Designing a minibinder against a pentapeptide repeat protein

The target is a pentapeptide repeat-containing protein from Magnetospirillum: MFEYQEDATLRINPPLVCLLTMLATSAWANDKENVNPSCQLVPEANCGWAELRKLKAPGIDLHDGQFMATRLDEAELAGANMSGSHLQLTNFYKANLRGVDFSQSHMHAVNLIGANLEGANLEGVNLLDANLSGANLKGAKIDRALWTAANLSGATWVDGRVCAQGSKGECR

The starting design is a minibinder of 64 residues: MKEELKKALEEAKKKAKNGGVMFKFKDVYIAYQETQGRPIYGVFTKDDERHRFKTLEEVEEFLQ

The two are predicted to dock like this:
């Protein structure tokens, strides 16, 4: 049974384990089947399934791109333009998305656990089944966004209040 | 389960528009892509665990 958890709190502590993690990183590099070798970070990108964890690209213009099932965990994308993008099943676990323009994007079943969305533009976004547990949405623009079945447990809502555990589809 | 999963996949392929094939099966989301004749399946559990497989049979075994 293989299992991979994105829980950063369970990730090995860097100072002492850094050398051991480097050996494991060698093994992980050998598991790099590039399932999307054509991904280029430009507008209208074809980056579905890409491995882009910890990408540092604040302000980048990625509008109207295909990012379905892409790994963007812990990415630094503050101020990026991702408007009109296909982001279904994309992983933004603990990503910095402050001020990102997601307007008119498709974010069905996206993972936004612990992500910073402060001031992000989510106008017209479809967030069906998205996981925003612990996300920071303070000051985000949410007009016409669809929240059906979204997990908002512990999220900071647009007005700064914290959503109750069990919040689903609405901040309770 | 294999027949049911295969039917769900084929229905999702028929409905796919603008790139991505994804569907809900039991309590997971499954994404599918074919690159150079090789299928890749992503299984996305509601605990946000993500698993990648090369065959539908592996997906079925994982879901049992």
């Amino acid at each position: 049974m293989f299992e991979y958890q994105e829980d950063a709190t369970l990730r090995i502590n860097p100072p002492l384990v850094c050398l051991l993690t480097m050996l494991a990183t060698s093994a992980w590099a050998n598991d790099k089947e590039n399932v999307n070798p054509s991904c280029q970070l430009v507008p209208e990108a074809n980056c579905g399934w890409a491995e882009l964890r910890k990408l540092k690209a604040p302000g980048i213009d990625l509008h109207d791109g295909q990012f379905m099932a892409t790994r963007l965990d812990e990415a630094e994308l503050a101020g990026a333009n991702m408007s009109g993008s296909h982001l279904q099943l994309t992983n933004f676990y603990k990503a910095n998305l402050r001020g990102v323009d997601f307007s008119q994007s498709h974010m069905h079943a996206v993972n936004l656990i612990g992500a910073n969305l402060e001031g992000a533009n989510l106008e017209g976004v479809n967030l069906l089944d998205a996981n925003l547990s612990g996300a920071n949405l303070k000051g985000a623009k949410i007009d016409r966004a669809l929240w059906t079945a979204a997990n908002l447990s512990g999220a900071t809502w647009v007005d700064g209040r914290v959503c109750a555990q069990g919040s689903k589809g609405e901040c309770r | 389960m294999k027949e049911e999963l295969k039917k769900a996949l084929e229905e999702a392929k028929k409905k796919a528009k603008n790139g991505g094939v994804m569907f809900k099966f039991k309590d997971v989301y499954i994404a599918y892509q074919e690159t150079q004749g090789r299928p890749i399946y992503g299984v996305f559990t509601k605990d946000d665990e993500r698993h990648r497989f090369k065959t539908l049979e592996e997906v079925e075994e994982f879901l049992q």

Every structure and binding outcome here is a computed prediction, and none has been measured in an experiment.

What happens if the binder swaps Ile40 to Glu, Tyr41 to Leu and Phe62 to Leu? Ile40 rests against the target's Val35 and Trp49, Tyr41 grazes that tryptophan, and Phe62 sits in a helix without lasting target contact. Predicted affinity falls, so the start remains the working design. No reliable bound arrangement emerges. A charge beside a greasy patch may be costly, though any of the swaps could be responsible.

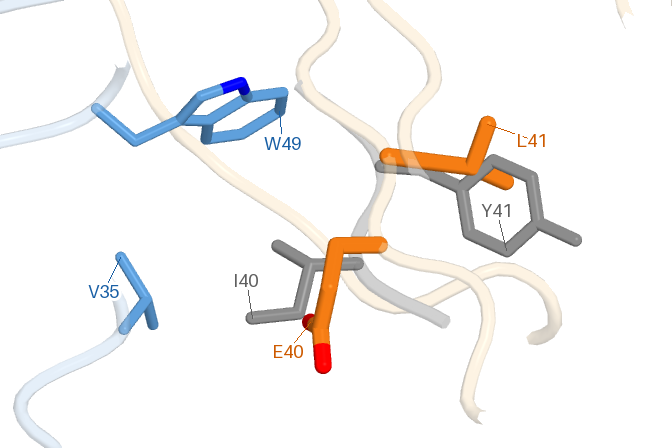
Ile40 to Glu and Tyr41 to Leu are overlaid on the earlier pose near target Val35 and Trp49, with old side chains gray, new ones orange and target residues blue. Here and below, any dashes link polar atoms that lie close in one sampled model; the text follows the consensus of the predictions, so the two can differ.

How does the binder fare with Phe44 to Ala and Lys46 to His? Phe44, on the third strand, covers the target's Ala69 and Leu89, while the loop residue Lys46 brushes target Asn131. This variant is expected to be a weaker binder. Its placement is uncertain, but alanine plausibly leaves that nonpolar surface uncovered.

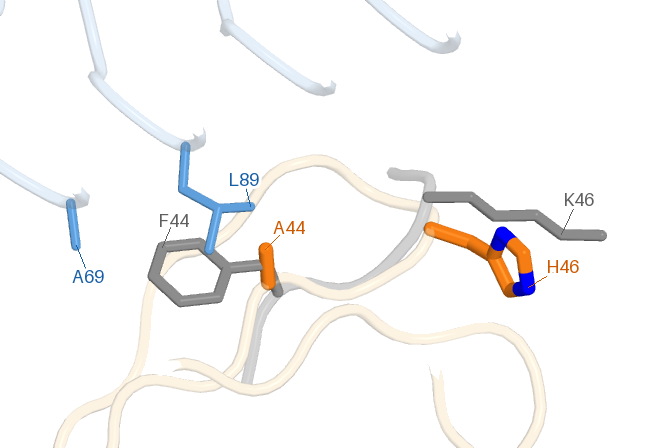
Phe44 to Ala and Lys46 to His appear with target Ala69 and Leu89.

What about Tyr29 to Arg, Gln33 to Val and Arg50 to His? On the binder's second strand, Tyr29 lies against target Leu89 and Ala109 and hydrogen bonds to His108 and Asp129, while Gln33 hydrogen bonds to target Trp49. Binder Arg50 presses against the like-charged target Arg71. Predicted affinity falls sharply, and no convincing complex forms. Losing the tyrosine and glutamine hydrogen bonds may outweigh any relief of charge repulsion.

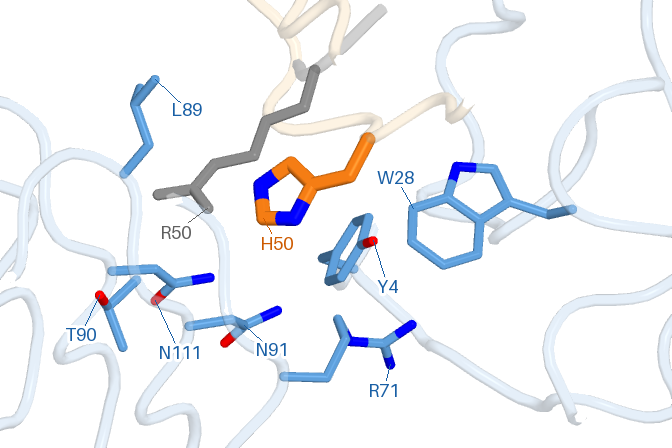
Arg50 to His is shown among target residues including Arg71, Leu89 and Asn91.

Where do Tyr41 to Ala and Asp48 to Gln lead? The binder's Tyr41 only skims target Trp49, but its Asp48, on the fourth strand, touches target Asn111 and Ile113 and hydrogen bonds to Asn131. The result is a weaker predicted binder. With no dependable pose, contacts cannot explain it, although removing a large ring could unsettle the binder's own sheet.

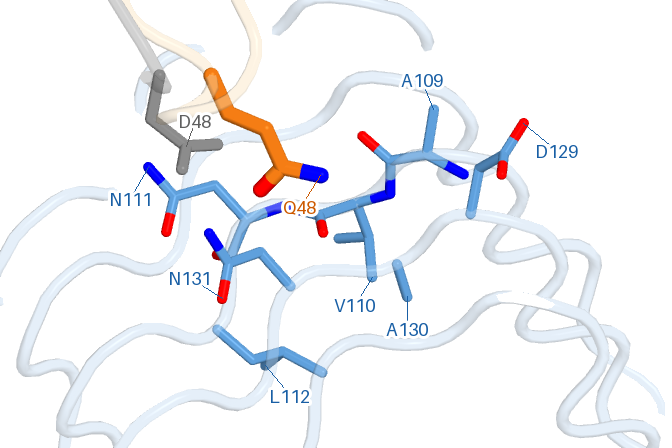
Asp48 to Gln is overlaid on the earlier pose near target Asn111, Asp129 and Asn131.

What if the same binder positions take Tyr41 to Lys and Asp48 to Leu, along with Phe62 to Tyr? Of the old residues, only Asp48 has substantial contacts, around target Asn111 and Asn131. Predicted affinity drops, and the binding geometry is unresolved. Leucine may suit those polar neighbours poorly, but this round also removes Tyr41, so the causes are entangled.

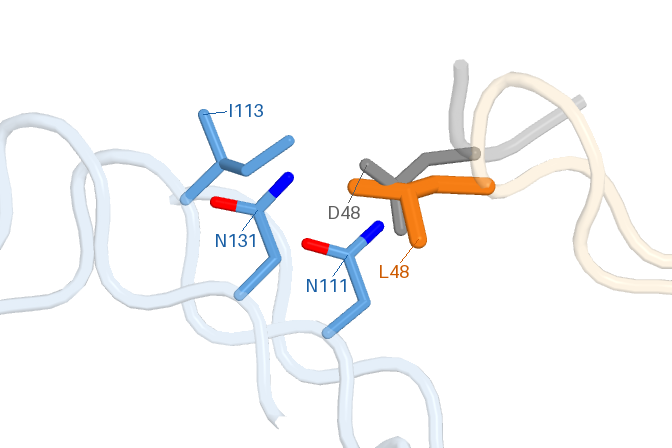
Asp48 to Leu is drawn with target Asn111, Ile113 and Asn131.

How do two methionines behave, Tyr32 to Met and Phe44 to Met? Binder Tyr32 just reaches target Trp49, and Phe44 sits over target Ala69 and Leu89. The pair is expected to weaken binding, and the variant cannot be placed with confidence. Flexible chains may support the sheet and its contact surface less well than flat rings.

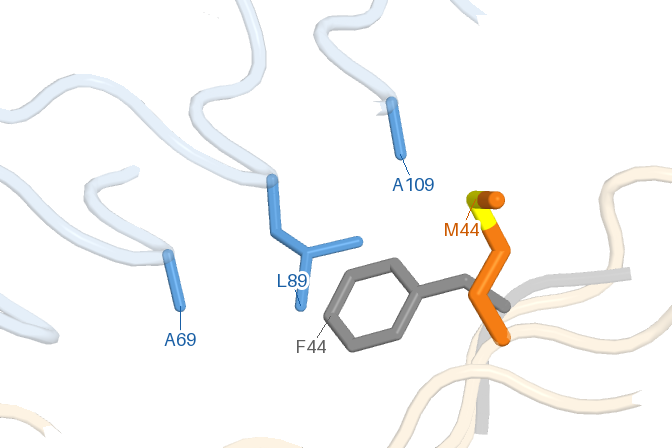
Phe44 to Met appears beside target Ala69, Leu89 and Ala109.

What comes of Gly20 to Phe with Thr35 to Val? Gly20, in a binder loop, scarcely meets target Met68, and Thr35, on the second strand, lightly touches the target's Val35. Predicted affinity rises greatly, and this becomes the working design. Phe20 lies against target Trp49, Met68, Ala69 and Leu89, whereas the new valine makes only glancing contact. The binder shifts, so that its Asp48 leaves target Ile113 and Asn131 for a backbone hydrogen bond to Asn91, and its Arg50 bonds to the backbone of target Trp49. Burying a hydrophobic patch under the ring is the likeliest explanation, though the valine may contribute.

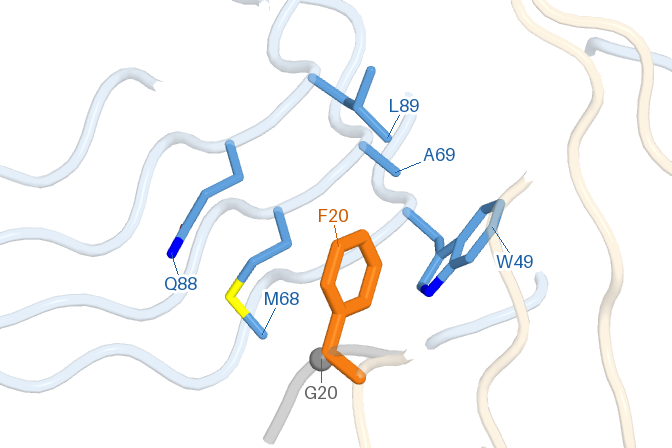
Gly20 to Phe is shown with target Trp49, Met68, Ala69 and Leu89.

How does this design take Lys24 to Tyr, Ala31 to Glu and Phe53 to Arg? Binder Lys24 forms a salt bridge with target Asp129, Ala31 nestles against target Trp49, and Phe53 grazes target Trp28. It is expected to be a much weaker binder, with no trustworthy pose. Giving up an ion pair and crowding a charge against tryptophan could both hurt.

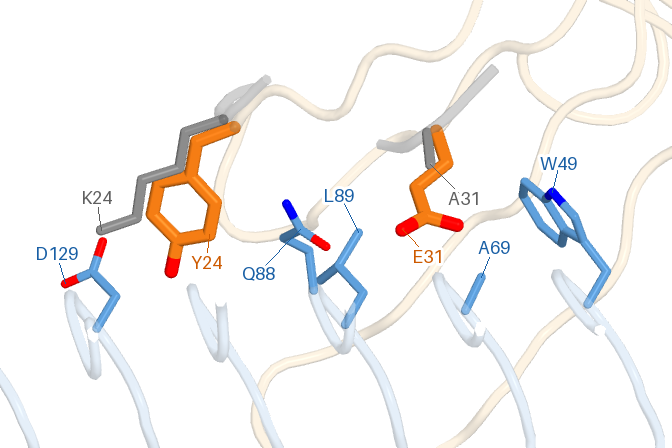
Ala31 to Glu and Lys24 to Tyr are overlaid on the earlier pose near target Trp49 and Asp129.

What follows from Met22 to Ser, Arg38 to Asn and Phe44 to Lys? Met22, on the binder's first strand, contacts target Gln88, Leu89 and His108, Arg38 has no regular partner, and Phe44 covers target Ala69 and Leu89. Predicted affinity falls steeply. Ser22 hardly reaches the target, Lys44 lies along target Leu89 and Ala109, and in the shifted pose Phe20 loses target Trp49, Ala69 and Leu89. The polar replacements probably disrupt the hydrophobic centre of the interface.

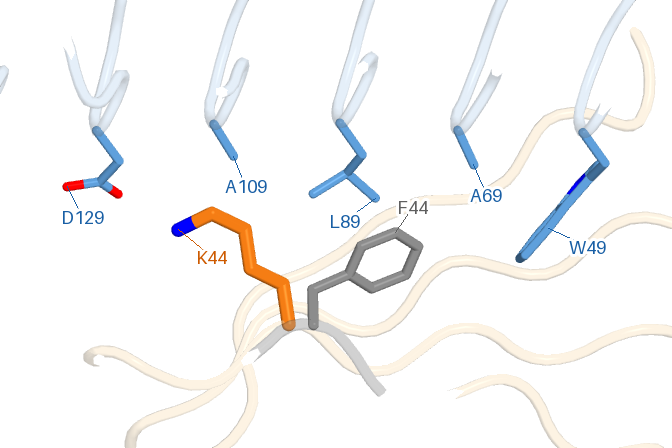
Phe44 to Lys is drawn among target Trp49, Ala69, Leu89 and Ala109.

What is the effect of Ile40 to Ala, Arg50 to Ile and Arg52 to Asp? Binder Ile40 touches target Val35 and Trp49. On the fourth strand, Arg50 now forms salt bridges with target Asp31 and Glu51, and Arg52 hydrogen bonds to the backbone of target Asp31 and Glu33. Binding is predicted to be far weaker, and no clear docking emerges. Removing both arginines while adding an acid may leave this edge mismatched with the acidic residues opposite.

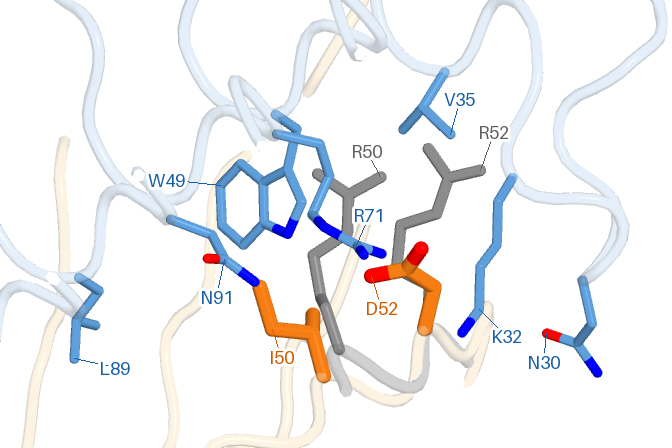
Arg52 to Asp and Arg50 to Ile appear near target Val35, Trp49 and Arg71.

What does Arg52 to Glu do alone? Besides its backbone bonds, this binder arginine leans on target Trp49. Predicted affinity is about unchanged, and the swap is not kept. Glu52 sits near the like-charged target Glu51, while binder Val35 settles against Trp49, perhaps compensating. Arg52 seems dispensable here, however busy it looks.

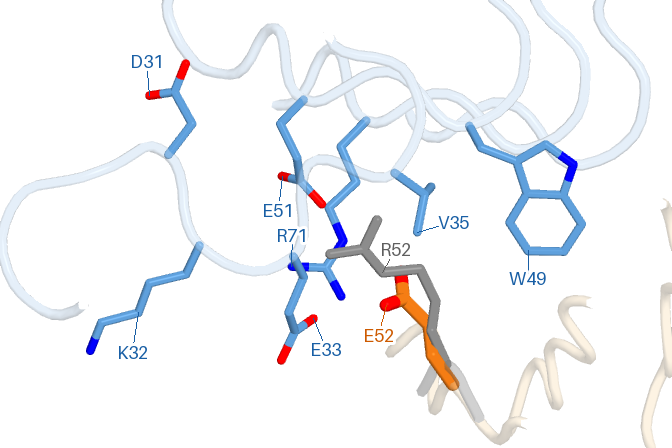
Arg52 to Glu is shown with target Asp31, Glu33, Trp49 and Glu51.

How about Phe20 to Trp with Gln36 to Thr? Both are in binder loops, Phe20 on the patch around target Met68 and Gln36 against target Pro37. A large fall in predicted affinity follows. Trp20 retains only Met68, Thr36 makes no lasting contact, and binder Asp48 loses its bond to target Asn91. The larger ring may not fit the patch, though the threonine could share the blame.

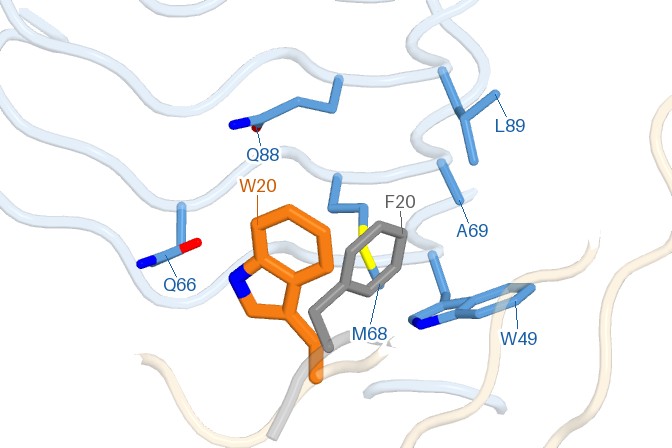
Phe20 to Trp is drawn beside target Trp49, Met68, Ala69 and Leu89.

What changes with Phe20 to Asp and Gln33 to His? Both old binder residues touch target Trp49, the glutamine with a hydrogen bond. The variant is expected to be a weaker binder. Asp20 keeps target Met68 and bonds to His86 but leaves the rest of the patch, and His33 touches Trp49 without the hydrogen bond. Binder Arg50 also loses its salt bridge to target Glu51. New polar contacts apparently cannot repay these losses.

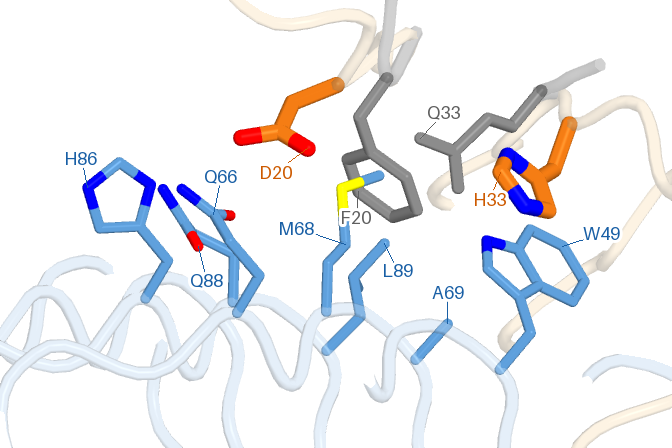
Phe20 to Asp and Gln33 to His appear with target Trp49, Met68 and His86.

What if a side chain disappears, as in Asp48 to Gly? Binder Asp48 rests on target Asn111 and bonds to Asn91 through its own backbone. Predicted affinity rises, and the glycine joins the working design. The backbone bond survives and no contact is gained, so contacts do not explain the result. Glycine may ease backbone strain or avoid the cost of partly burying a charge.

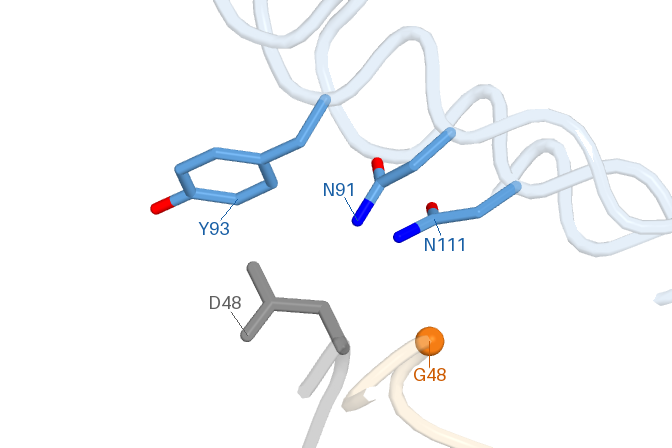
Asp48 to Gly is shown near target Asn91, Tyr93 and Asn111.

Where does Gln36 to Val leave the binder? In the working design, this loop glutamine only skims target Val35, Pro37 and Ser38. Predicted affinity holds roughly level, so the glutamine stays. Val36 rests on Pro37 and binder Lys54 meets target Ser26, but such peripheral contacts seem to add little.

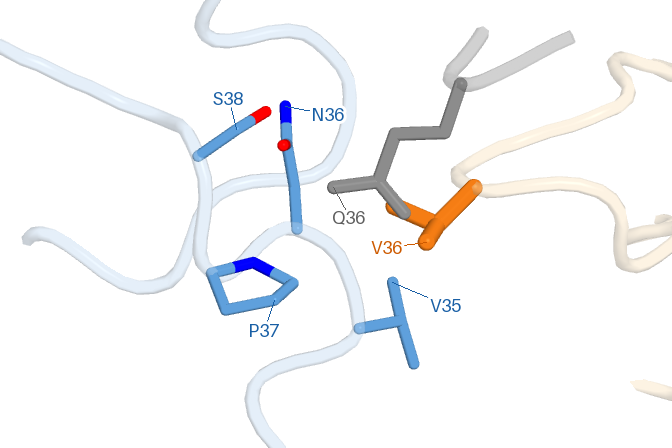
Gln36 to Val is drawn with target Val35, Asn36, Pro37 and Ser38.

What results from Tyr29 to Asp, Gly42 to Leu and Lys46 to Val? Binder Tyr29 hydrogen bonds to target His108 and Asp129, Gly42 grazes target Trp49, and the backbone of Lys46 bonds to target Asn131. This is expected to be a far weaker binder, and its position on the target is unresolved. Asp29 would probably repel Asp129, and leucine may not fit where glycine sits.

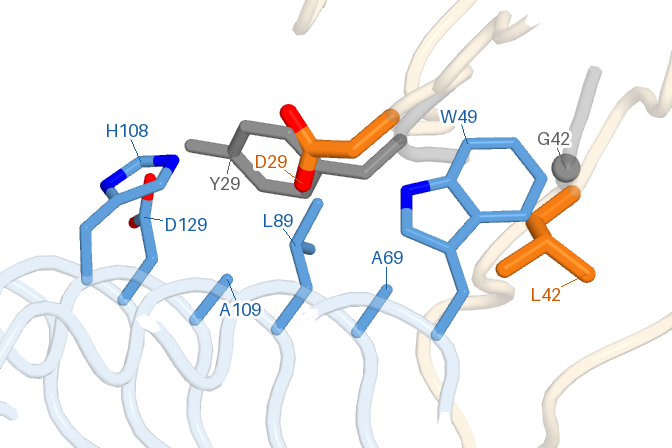
Tyr29 to Asp and Gly42 to Leu appear with target Trp49, His108 and Asp129.

How does Phe20 to Leu compare on its own? The binder's ring spans target Trp49, Met68, Ala69 and Leu89. Predicted affinity falls. Leucine reaches only Met68, which suggests that being hydrophobic is not enough and that the size and flat shape of phenylalanine matter.

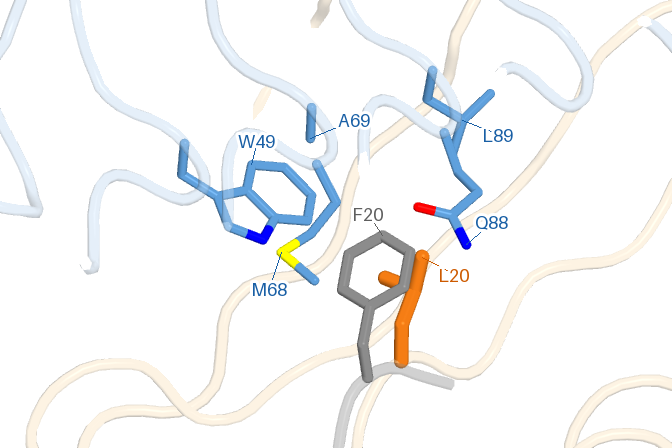
Phe20 to Leu is shown against target Trp49, Met68, Ala69 and Leu89.

What do Ile40 to Ala, Phe44 to His and Arg50 to Asp do together? Binder Ile40 touches target Val35 and Trp49, and Phe44 covers target Trp49, Ala69 and Leu89. Binder Arg50 pairs with target Asp31 and Glu51 but lies close to the positive Arg71. The variant is expected to be a stronger binder, and all three swaps are kept. Ala40 still touches Trp49, His44 keeps Leu89, and Asp50 forms a salt bridge and a backbone hydrogen bond with Arg71. Elsewhere, binder Val35 closes on target Val35 and Trp49, Gly48 moves its backbone bond to target Asn111, and Phe20 loses Leu89. Turning repulsion into attraction is a plausible cause, but this round does not isolate it.

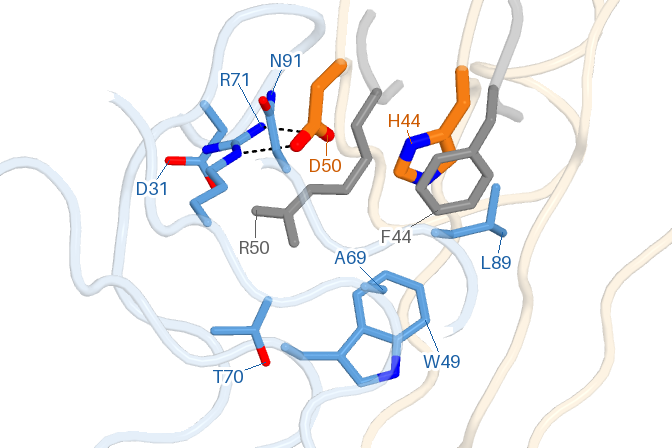
Arg50 to Asp and Phe44 to His are drawn with target Trp49, Ala69, Arg71 and Leu89.

The best design overall carries Phe20, Val35, Ala40, His44, Gly48 and Asp50, and is predicted to bind far more strongly than the start: MKEELKKALEEAKKKAKNGFVMFKFKDVYIAYQEVQGRPAYGVHTKDGEDHRFKTLEEVEEFLQ

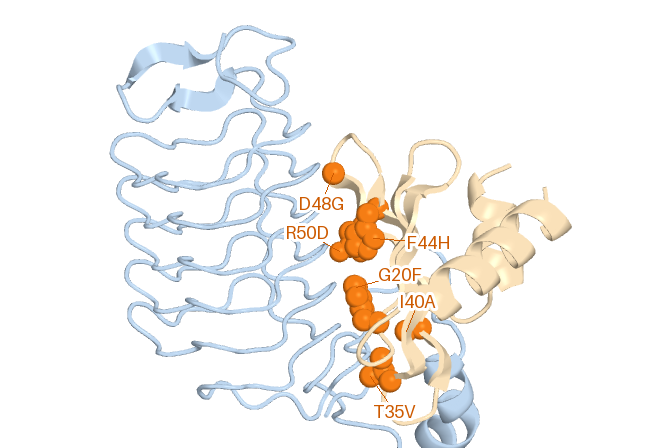
The whole final complex has the target in pale blue, the binder in pale orange and the side chains that differ from the start as orange spheres.

The predictions favor a binder that covers the target's nonpolar surface at Trp49, Met68, Ala69 and Leu89 with side chains of matching shape. Phenylalanine at binder position 20 has the clearest support. Around it sit Met22, a small Ala31, Val35 and a nonpolar residue at 40, where alanine can suffice. At 44, the favored designs have a ring, either phenylalanine or histidine.

Around that patch, the predictions favor matched polar partners: binder Tyr29 for target His108 and Asp129, Lys24 for target Asp129, Gln33 for target Trp49, and Asp50 for target Arg71, although the evidence for each comes from combined swaps. Glycine suits binder position 48, which bonds through its backbone, while 36 and 52 show some tolerance. The changes to avoid are those that accompany weaker predicted binding: replacing Phe20, putting charges against the hydrophobic patch, shortening Met22, and stripping rings such as Tyr29 and Tyr41 from the binder's sheet.